# Mutations in a nanobody directed at a NUDIX domain-containing protein from Niallia taxi

Target sequence: MNEVFGEKVTNSHYCYRKDVYAVTLLEGKVMTVLNSHGHYFLPGGGVEVGESNLDCLAREVLEETGYTLEKAKYIGNASNYFTSLKNNPIHNDGYFYLTSIGECVQNPMETEYCMEWVDVKKSLSLLIHSHHVWAVKKAALKNL

Starting nanobody, numbered sequentially: EVQLVESGGGLVQAGGSLRLSCVASGITLGRRQLAWYRQPPGNERDWVATIIRGITSYADSVKGRFTVSRDNAKNTLYLQMNSLEPEDTATYYCWDLSEQIWGQGTLVTVSS

Computed backbone of the complex, before any changes:
Amino acid sequence: MNEVFGEKVTNSHYCYRKDVYAVTLLEGKVMTVLNSHGHYFLPGGGVEVGESNLDCLAREVLEETGYTLEKAKYIGNASNYFTSLKNNPIHNDGYFYLTSIGECVQNPMETEYCMEWVDVKKSLSLLIHSHHVWAVKKAALKNL
Amino acid sequence: EVQLVESGGGLVQAGGSLRLSCVASGITLGRRQLAWYRQPPGNERDWVATIIRGITSYADSVKGRFTVSRDNAKNTLYLQMNSLEPEDTATYYCWDLSEQIWGQGTLVTVSS
């Protein structure tokens, strides 16, 4: 089932982006990344050519948090329609995985991002994208 | 069909060395996240080592003795095991995160 968030403006040409995201839950918290603009996201990003979803997920989590993955379980697909800071209409087609992290093997490669463990309830108001909030709710229900 | 096939196990004396191989078919190992696990007799599988892109990580019990590597030309993951001890006796499995599959395992027996 494909959930849709945001409001799709009629006659706009949306830039499509397939993204994968990790929902990592531990002791009532969810792993997030905070960018330099104060925005909270689930770890993840765009799938590259020749990359499977889980290859992308492992790469993005490694790059953004420095952790490896132990497990990943697909929990759903959700889209978010929004306008970027550069005023571009974006269709973010997100694939979400319930994940367990392994070892921290490096510092994060992205200098703009800071990994944070955020209380699950607080994350629902902090996460900037509606489909990220949906994914955390879905994962927390499954974990509770 | 995606398969991982381990080989290189056997009987070795304490202090000896072995190199395990895990040959992949149906997938290209590339830079994907791969791992070695081991299952001692009568116990659960324990993590041994992980490789992702060019980065490696090891369980404390094997650091400095074991080395994970991959050869993309041969589509093969390796585990070089040095200074083996009887506690290293186990069936060794390779694991691919992307397909979430295991190999069949290869038995390593370390005698004192």

Binding was never measured; all structures and effects described here are computed predictions.

## S98L

The binder's Ser98, in CDR3, hydrogen-bonded to target Ser52 and Asp55. After S98L, the binder was predicted to bind far more loosely than the starting design, which remained the reference. The mutant could not be placed reliably on the target, perhaps because leucine is bulkier and has no hydroxyl to offer this polar site.

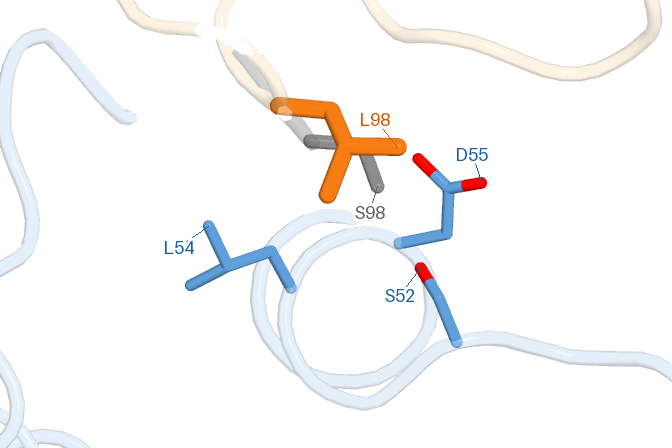
S98L beside target Ser52, Leu54 and Asp55, with the old side chain gray, the new one orange and target residues blue. Dashes in these pictures mark polar contacts in a single prediction; the text follows the consensus of the predictions, so the two can differ.

## R53I

In CDR2, Arg53 lay against target Arg59, bringing like charges together. The complex bearing R53I was predicted to be tighter, and this mutant became the reference. Isoleucine preserved the contact with Arg59, presumably without the repulsion.

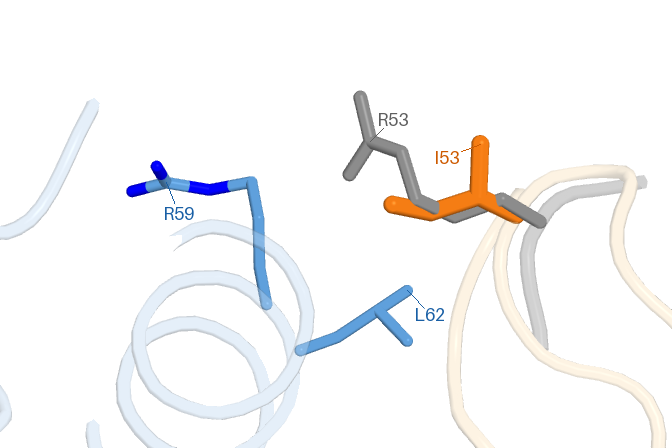
R53I with target Arg59 and Leu62.

## I55V

Ile55 of CDR2 rested on the target's loop residues Val105 and Gln106. The computed effect of I55V was negligible, and the reference stood. Valine retained only the Val105 contact, suggesting that reaching Gln106 mattered little.

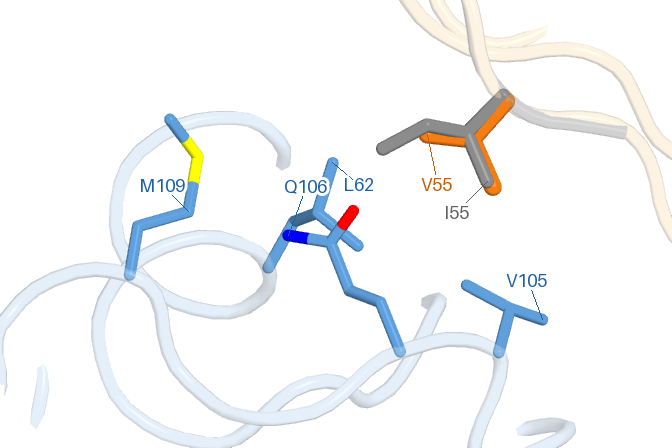
I55V with target Leu62, Val105, Gln106 and Met109.

## I55V+L97F

The same CDR2 mutation was paired with one at Leu97 in CDR3, which touched target Leu69. Under I55V+L97F, the modelled interface became stronger, and both mutations entered the reference.

Val55 again contacted Val105, while Phe97 spanned the target's helical Leu54 and Ala58 and its strand residues Leu69, Glu70 and Ala72. Binder Tyr37 gained a hydrogen bond to target Glu70, and Ser98 shifted its bonding from target Ser52 toward Asp55, although Gln100 left target Leu54. Since I55V alone had been neutral, the gain probably came from the ring filling a largely nonpolar patch between helix and strand.

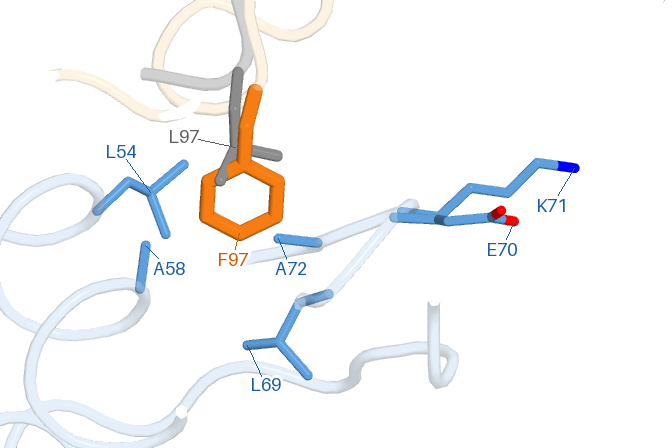
L97F with target Leu54, Ala58, Leu69, Glu70 and Ala72.

## F97M

Phe97 now bridged the target's helix and strand. After F97M, predicted binding was looser, so phenylalanine was retained. Methionine reached only target Leu54 and Leu69; the binder's Tyr37 and Gln100 lost their hydrogen bonds to Glu70, and Gln100 also left Lys71. A flexible hydrophobic chain apparently could not substitute for the broad ring.

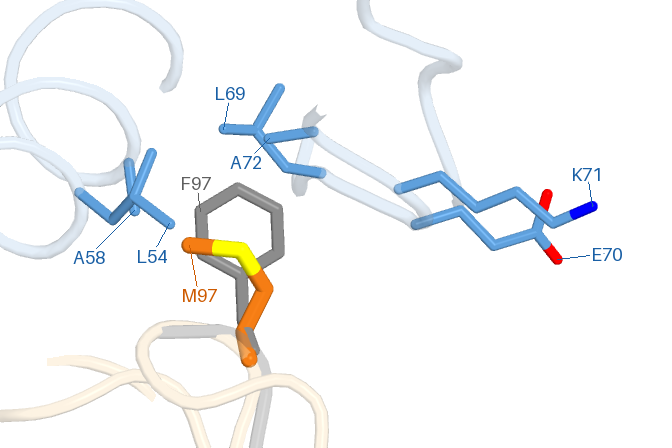
F97M with target Leu54, Ala58, Leu69 and Glu70.

## R32K

Arg32 of CDR1 formed a salt bridge with target Asp55. The modelled complex bearing R32K was about as tight as the reference, which was kept. Lysine maintained the bridge, so either positive side chain seemed adequate, despite some rearranged contacts and the loss of binder Tyr37's bond to target Glu70.

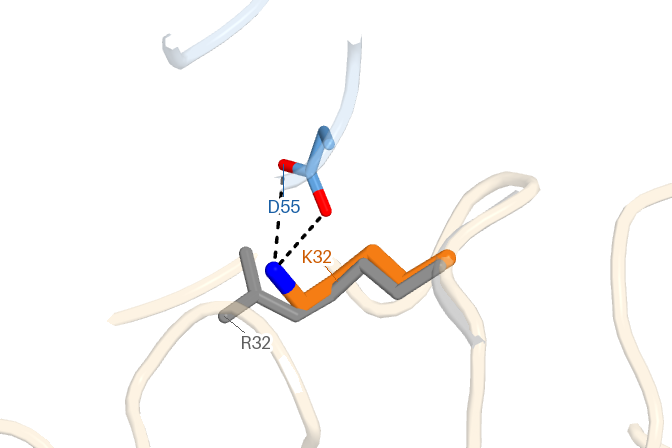
R32K with target Asp55.

## S98Y+Q100Y

Ser98 hydrogen-bonded to the side chain and backbone of target Asp55. Gln100 bonded to the target's backbone at Glu70 and Ala72 and lay against Lys71 and Ala72. The prediction for S98Y+Q100Y was strongly detrimental, and neither mutation was adopted. No dependable binding arrangement emerged. Two large rings may have crowded these polar sites, but their separate effects were unresolved.

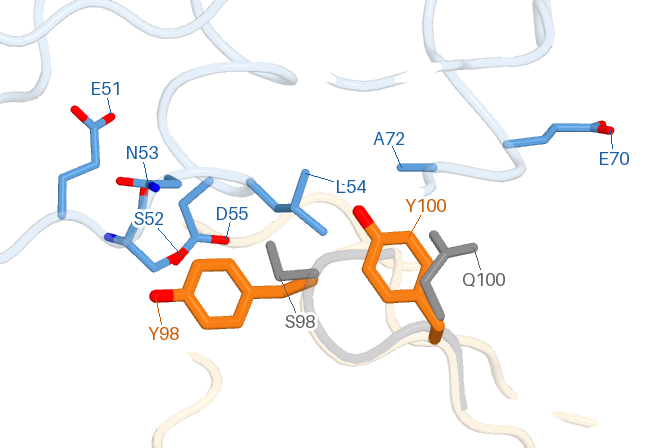
S98Y+Q100Y overlaid on the earlier design's pose, with target Ser52, Asp55, Glu70 and Ala72.

## F97Y+S98T

Phe97 covered the patch around target Leu69, and Ser98 engaged target Asp55. Under F97Y+S98T, the predicted interface became much weaker, leaving the reference unchanged.

Tyr97 touched the same residues as phenylalanine, and Thr98 still bonded to Asp55, though no longer to its backbone. The hydrogen bonds from binder Tyr37 to target Glu70 and from Gln100 to target Ala72 also disappeared. The added hydroxyl, the added methyl or both may have disturbed a close fit.

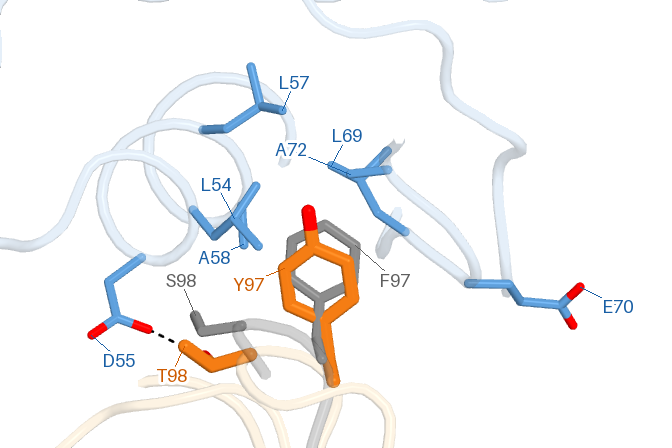
F97Y+S98T with target Leu54, Asp55, Ala58, Leu69 and Glu70.

## F97G+S98A

The same two binder residues, contacting the target's Leu69 patch and Asp55, were next made smaller. After F97G+S98A, the binder was expected to bind much more loosely, and the mutant was discarded. Its position on the target was uncertain, plausibly because ring packing and hydroxyl bonding had been removed together.

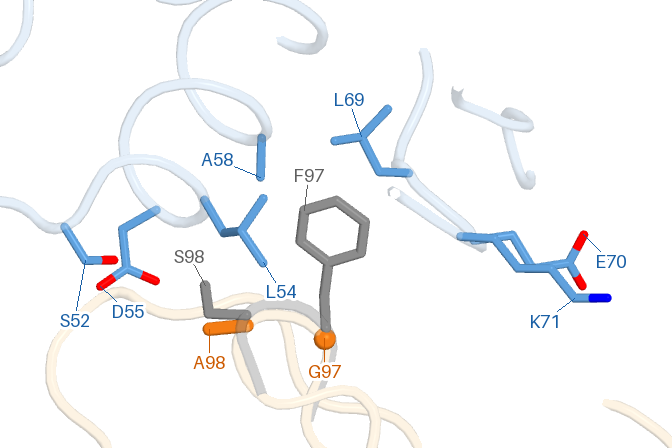
F97G+S98A with target Leu54, Asp55, Ala58 and Leu69.

## T50S+S57G

In CDR2, Thr50 only grazed target Thr68, while Ser57 rested on target Val105. The complex bearing T50S+S57G was computed to be tighter, and this mutant became the reference. Ser50 and Gly57 had only marginal contact with those same partners, but binder Val55 now reached target Gln106. Smaller residues may have let the loop settle, although the contacts did not clearly explain the gain and neither mutation was tested alone.

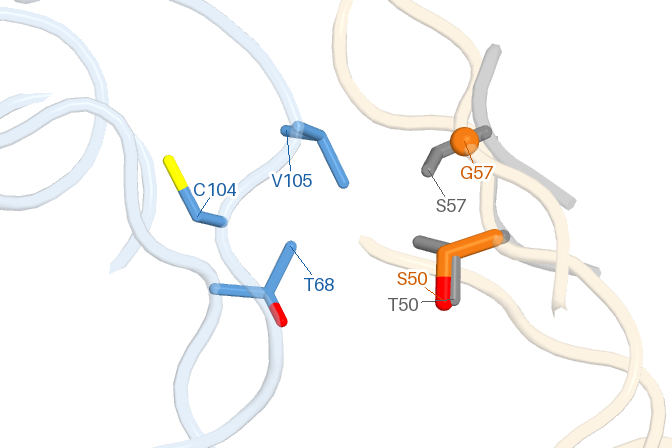
T50S+S57G with target Thr68, Cys104 and Val105.

## I53R

Ile53 lay against target Arg59. Restoring arginine through I53R was predicted to be detrimental, so isoleucine stayed. Arg53 formed a salt bridge with target Glu51 but again sat close to Arg59, where repulsion apparently outweighed the new attraction.

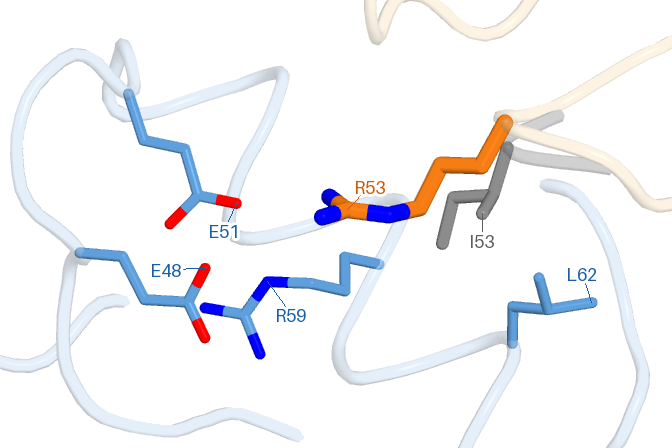
I53R with target Glu48, Glu51, Arg59 and Leu62.

## I52Q+F97V

Ile52 of CDR2 contacted Ala58 and Leu62 on the target helix, and Phe97 occupied the adjoining patch. Under I52Q+F97V, the computed interface became far weaker, and the reference was retained. Gln52 hydrogen-bonded to the Ala58 backbone and still touched Leu62, whereas Val97 reached only target Leu69. Reduced nonpolar packing at either position or both was the likely cause.

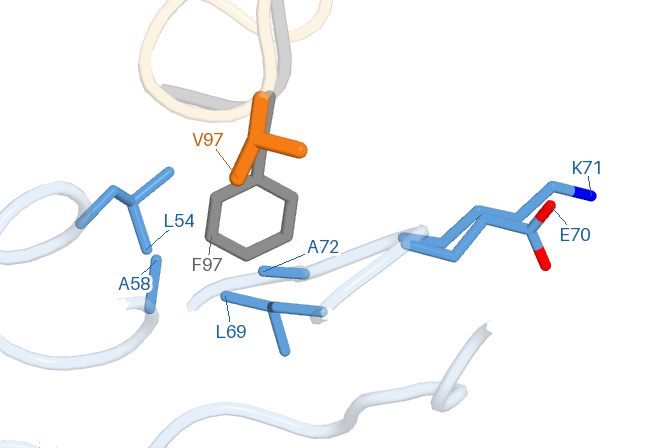
F97V with target Leu54, Ala58, Leu69 and Ala72.

## I52L+F97N

Ile52, on target Ala58 and Leu62, was again changed together with Phe97, which spanned helix and strand. After I52L+F97N, predicted binding was much looser, and neither mutation was kept. Leu52 preserved both contacts, but Asn97 offered only a hydrogen bond to the backbone of target Leu54. Binder Tyr37, Ser98 and Gln100 also lost hydrogen bonds. This pointed toward the missing ring, without excluding a cost from leucine.

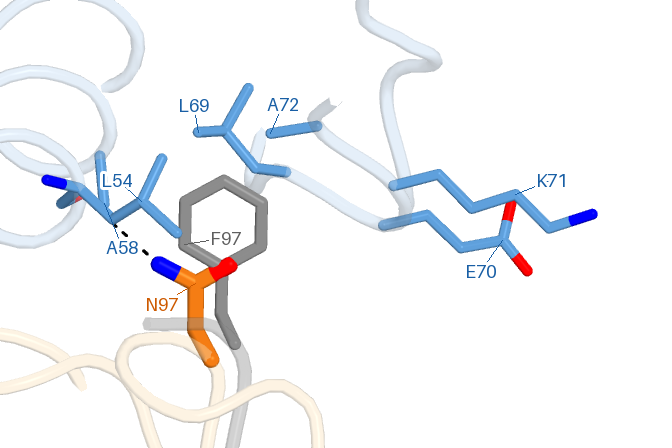
F97N with target Leu54, Ala58, Leu69 and Glu70.

## T56I

Thr56 of CDR2 only brushed target Val105. The predicted complex bearing T56I was essentially no different in strength, and the reference stood. Isoleucine was equally peripheral, which probably left its added hydrophobicity unused.

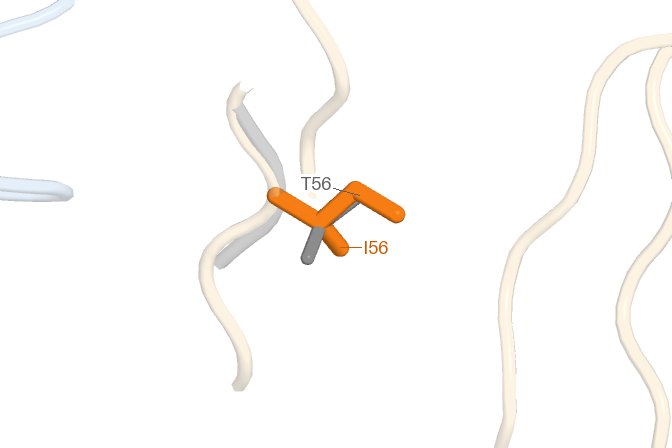
T56I, with no target residue close enough to be drawn.

## L34V

Leu34 of CDR1 had no persistent contact with the target. L34V was computed to be inconsequential and was not carried forward. Valine likewise stayed out of the interface, consistent with the unchanged prediction.

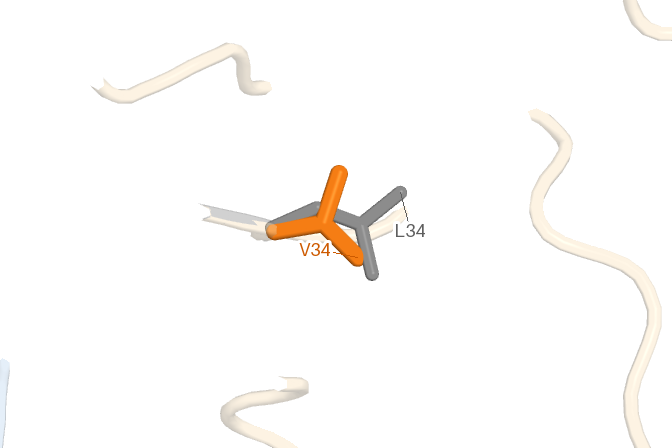
L34V, with no target residue near enough to show.

## I52F+G57V

Ile52 rested on target Ala58 and Leu62, while Gly57 scarcely reached target Val105. Under I52F+G57V, the modelled interface became much weaker, so the reference was kept. Phe52 added a contact with target Arg59, and Val57 pressed against Val105. However, binder Val55 left target Gln106, and Gln100 lost its hold on target Ala72. Extra bulk at one or both CDR2 positions may have shifted the binder.

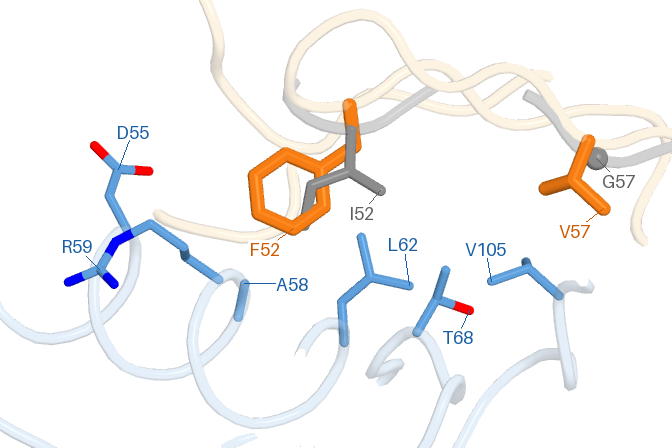
I52F+G57V with target Ala58, Arg59, Leu62 and Val105.

## What the predictions favored

The best design carried T50S+R53I+I55V+S57G+L97F. It had a confidently modelled interface and was predicted to bind far better than the starting nanobody.

Final sequence: EVQLVESGGGLVQAGGSLRLSCVASGITLGRRQLAWYRQPPGNERDWVASIIIGVTGYADSVKGRFTVSRDNAKNTLYLQMNSLEPEDTATYYCWDFSEQIWGQGTLVTVSS

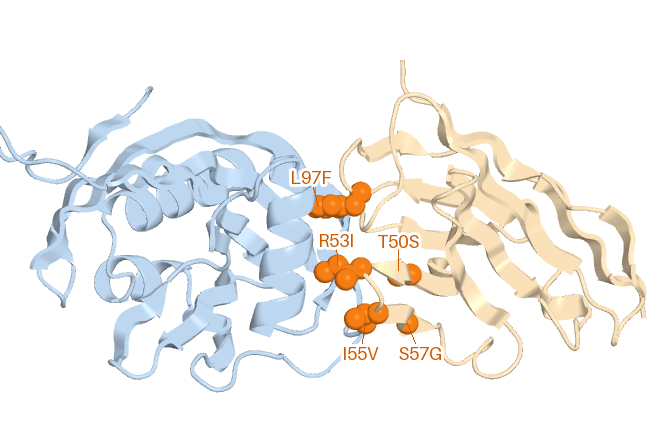
The final complex, with the target pale blue, the binder pale orange and side chains that differ from the start as orange spheres.

The predictions favored phenylalanine at binder position 97, covering the patch between the target's Leu54–Ala58 helix and Leu69–Ala72 strand. Around it, they favored a small hydrogen-bonding serine at 98 and either arginine or lysine at 32, both facing target Asp55. Binder Gln33 and Gln100 bonded to the target strand's backbone, while Tyr37 and Trp95 met target Glu70 and Trp47 met Glu103, though none of these was varied alone.

In CDR2, the preferred residues were isoleucine at 52 against target Ala58 and Leu62, uncharged isoleucine at 53 against Arg59, valine or isoleucine at 55 against Val105, and small residues at 50 and 57, judged as a pair. Binder positions 34 and 56 tolerated the substitutions tried. The predictions argued against a positive charge beside target Arg59, bulk at binder position 98 and loss of the phenylalanine at 97; with less certainty, they also disfavored enlarging binder positions 52 and 57.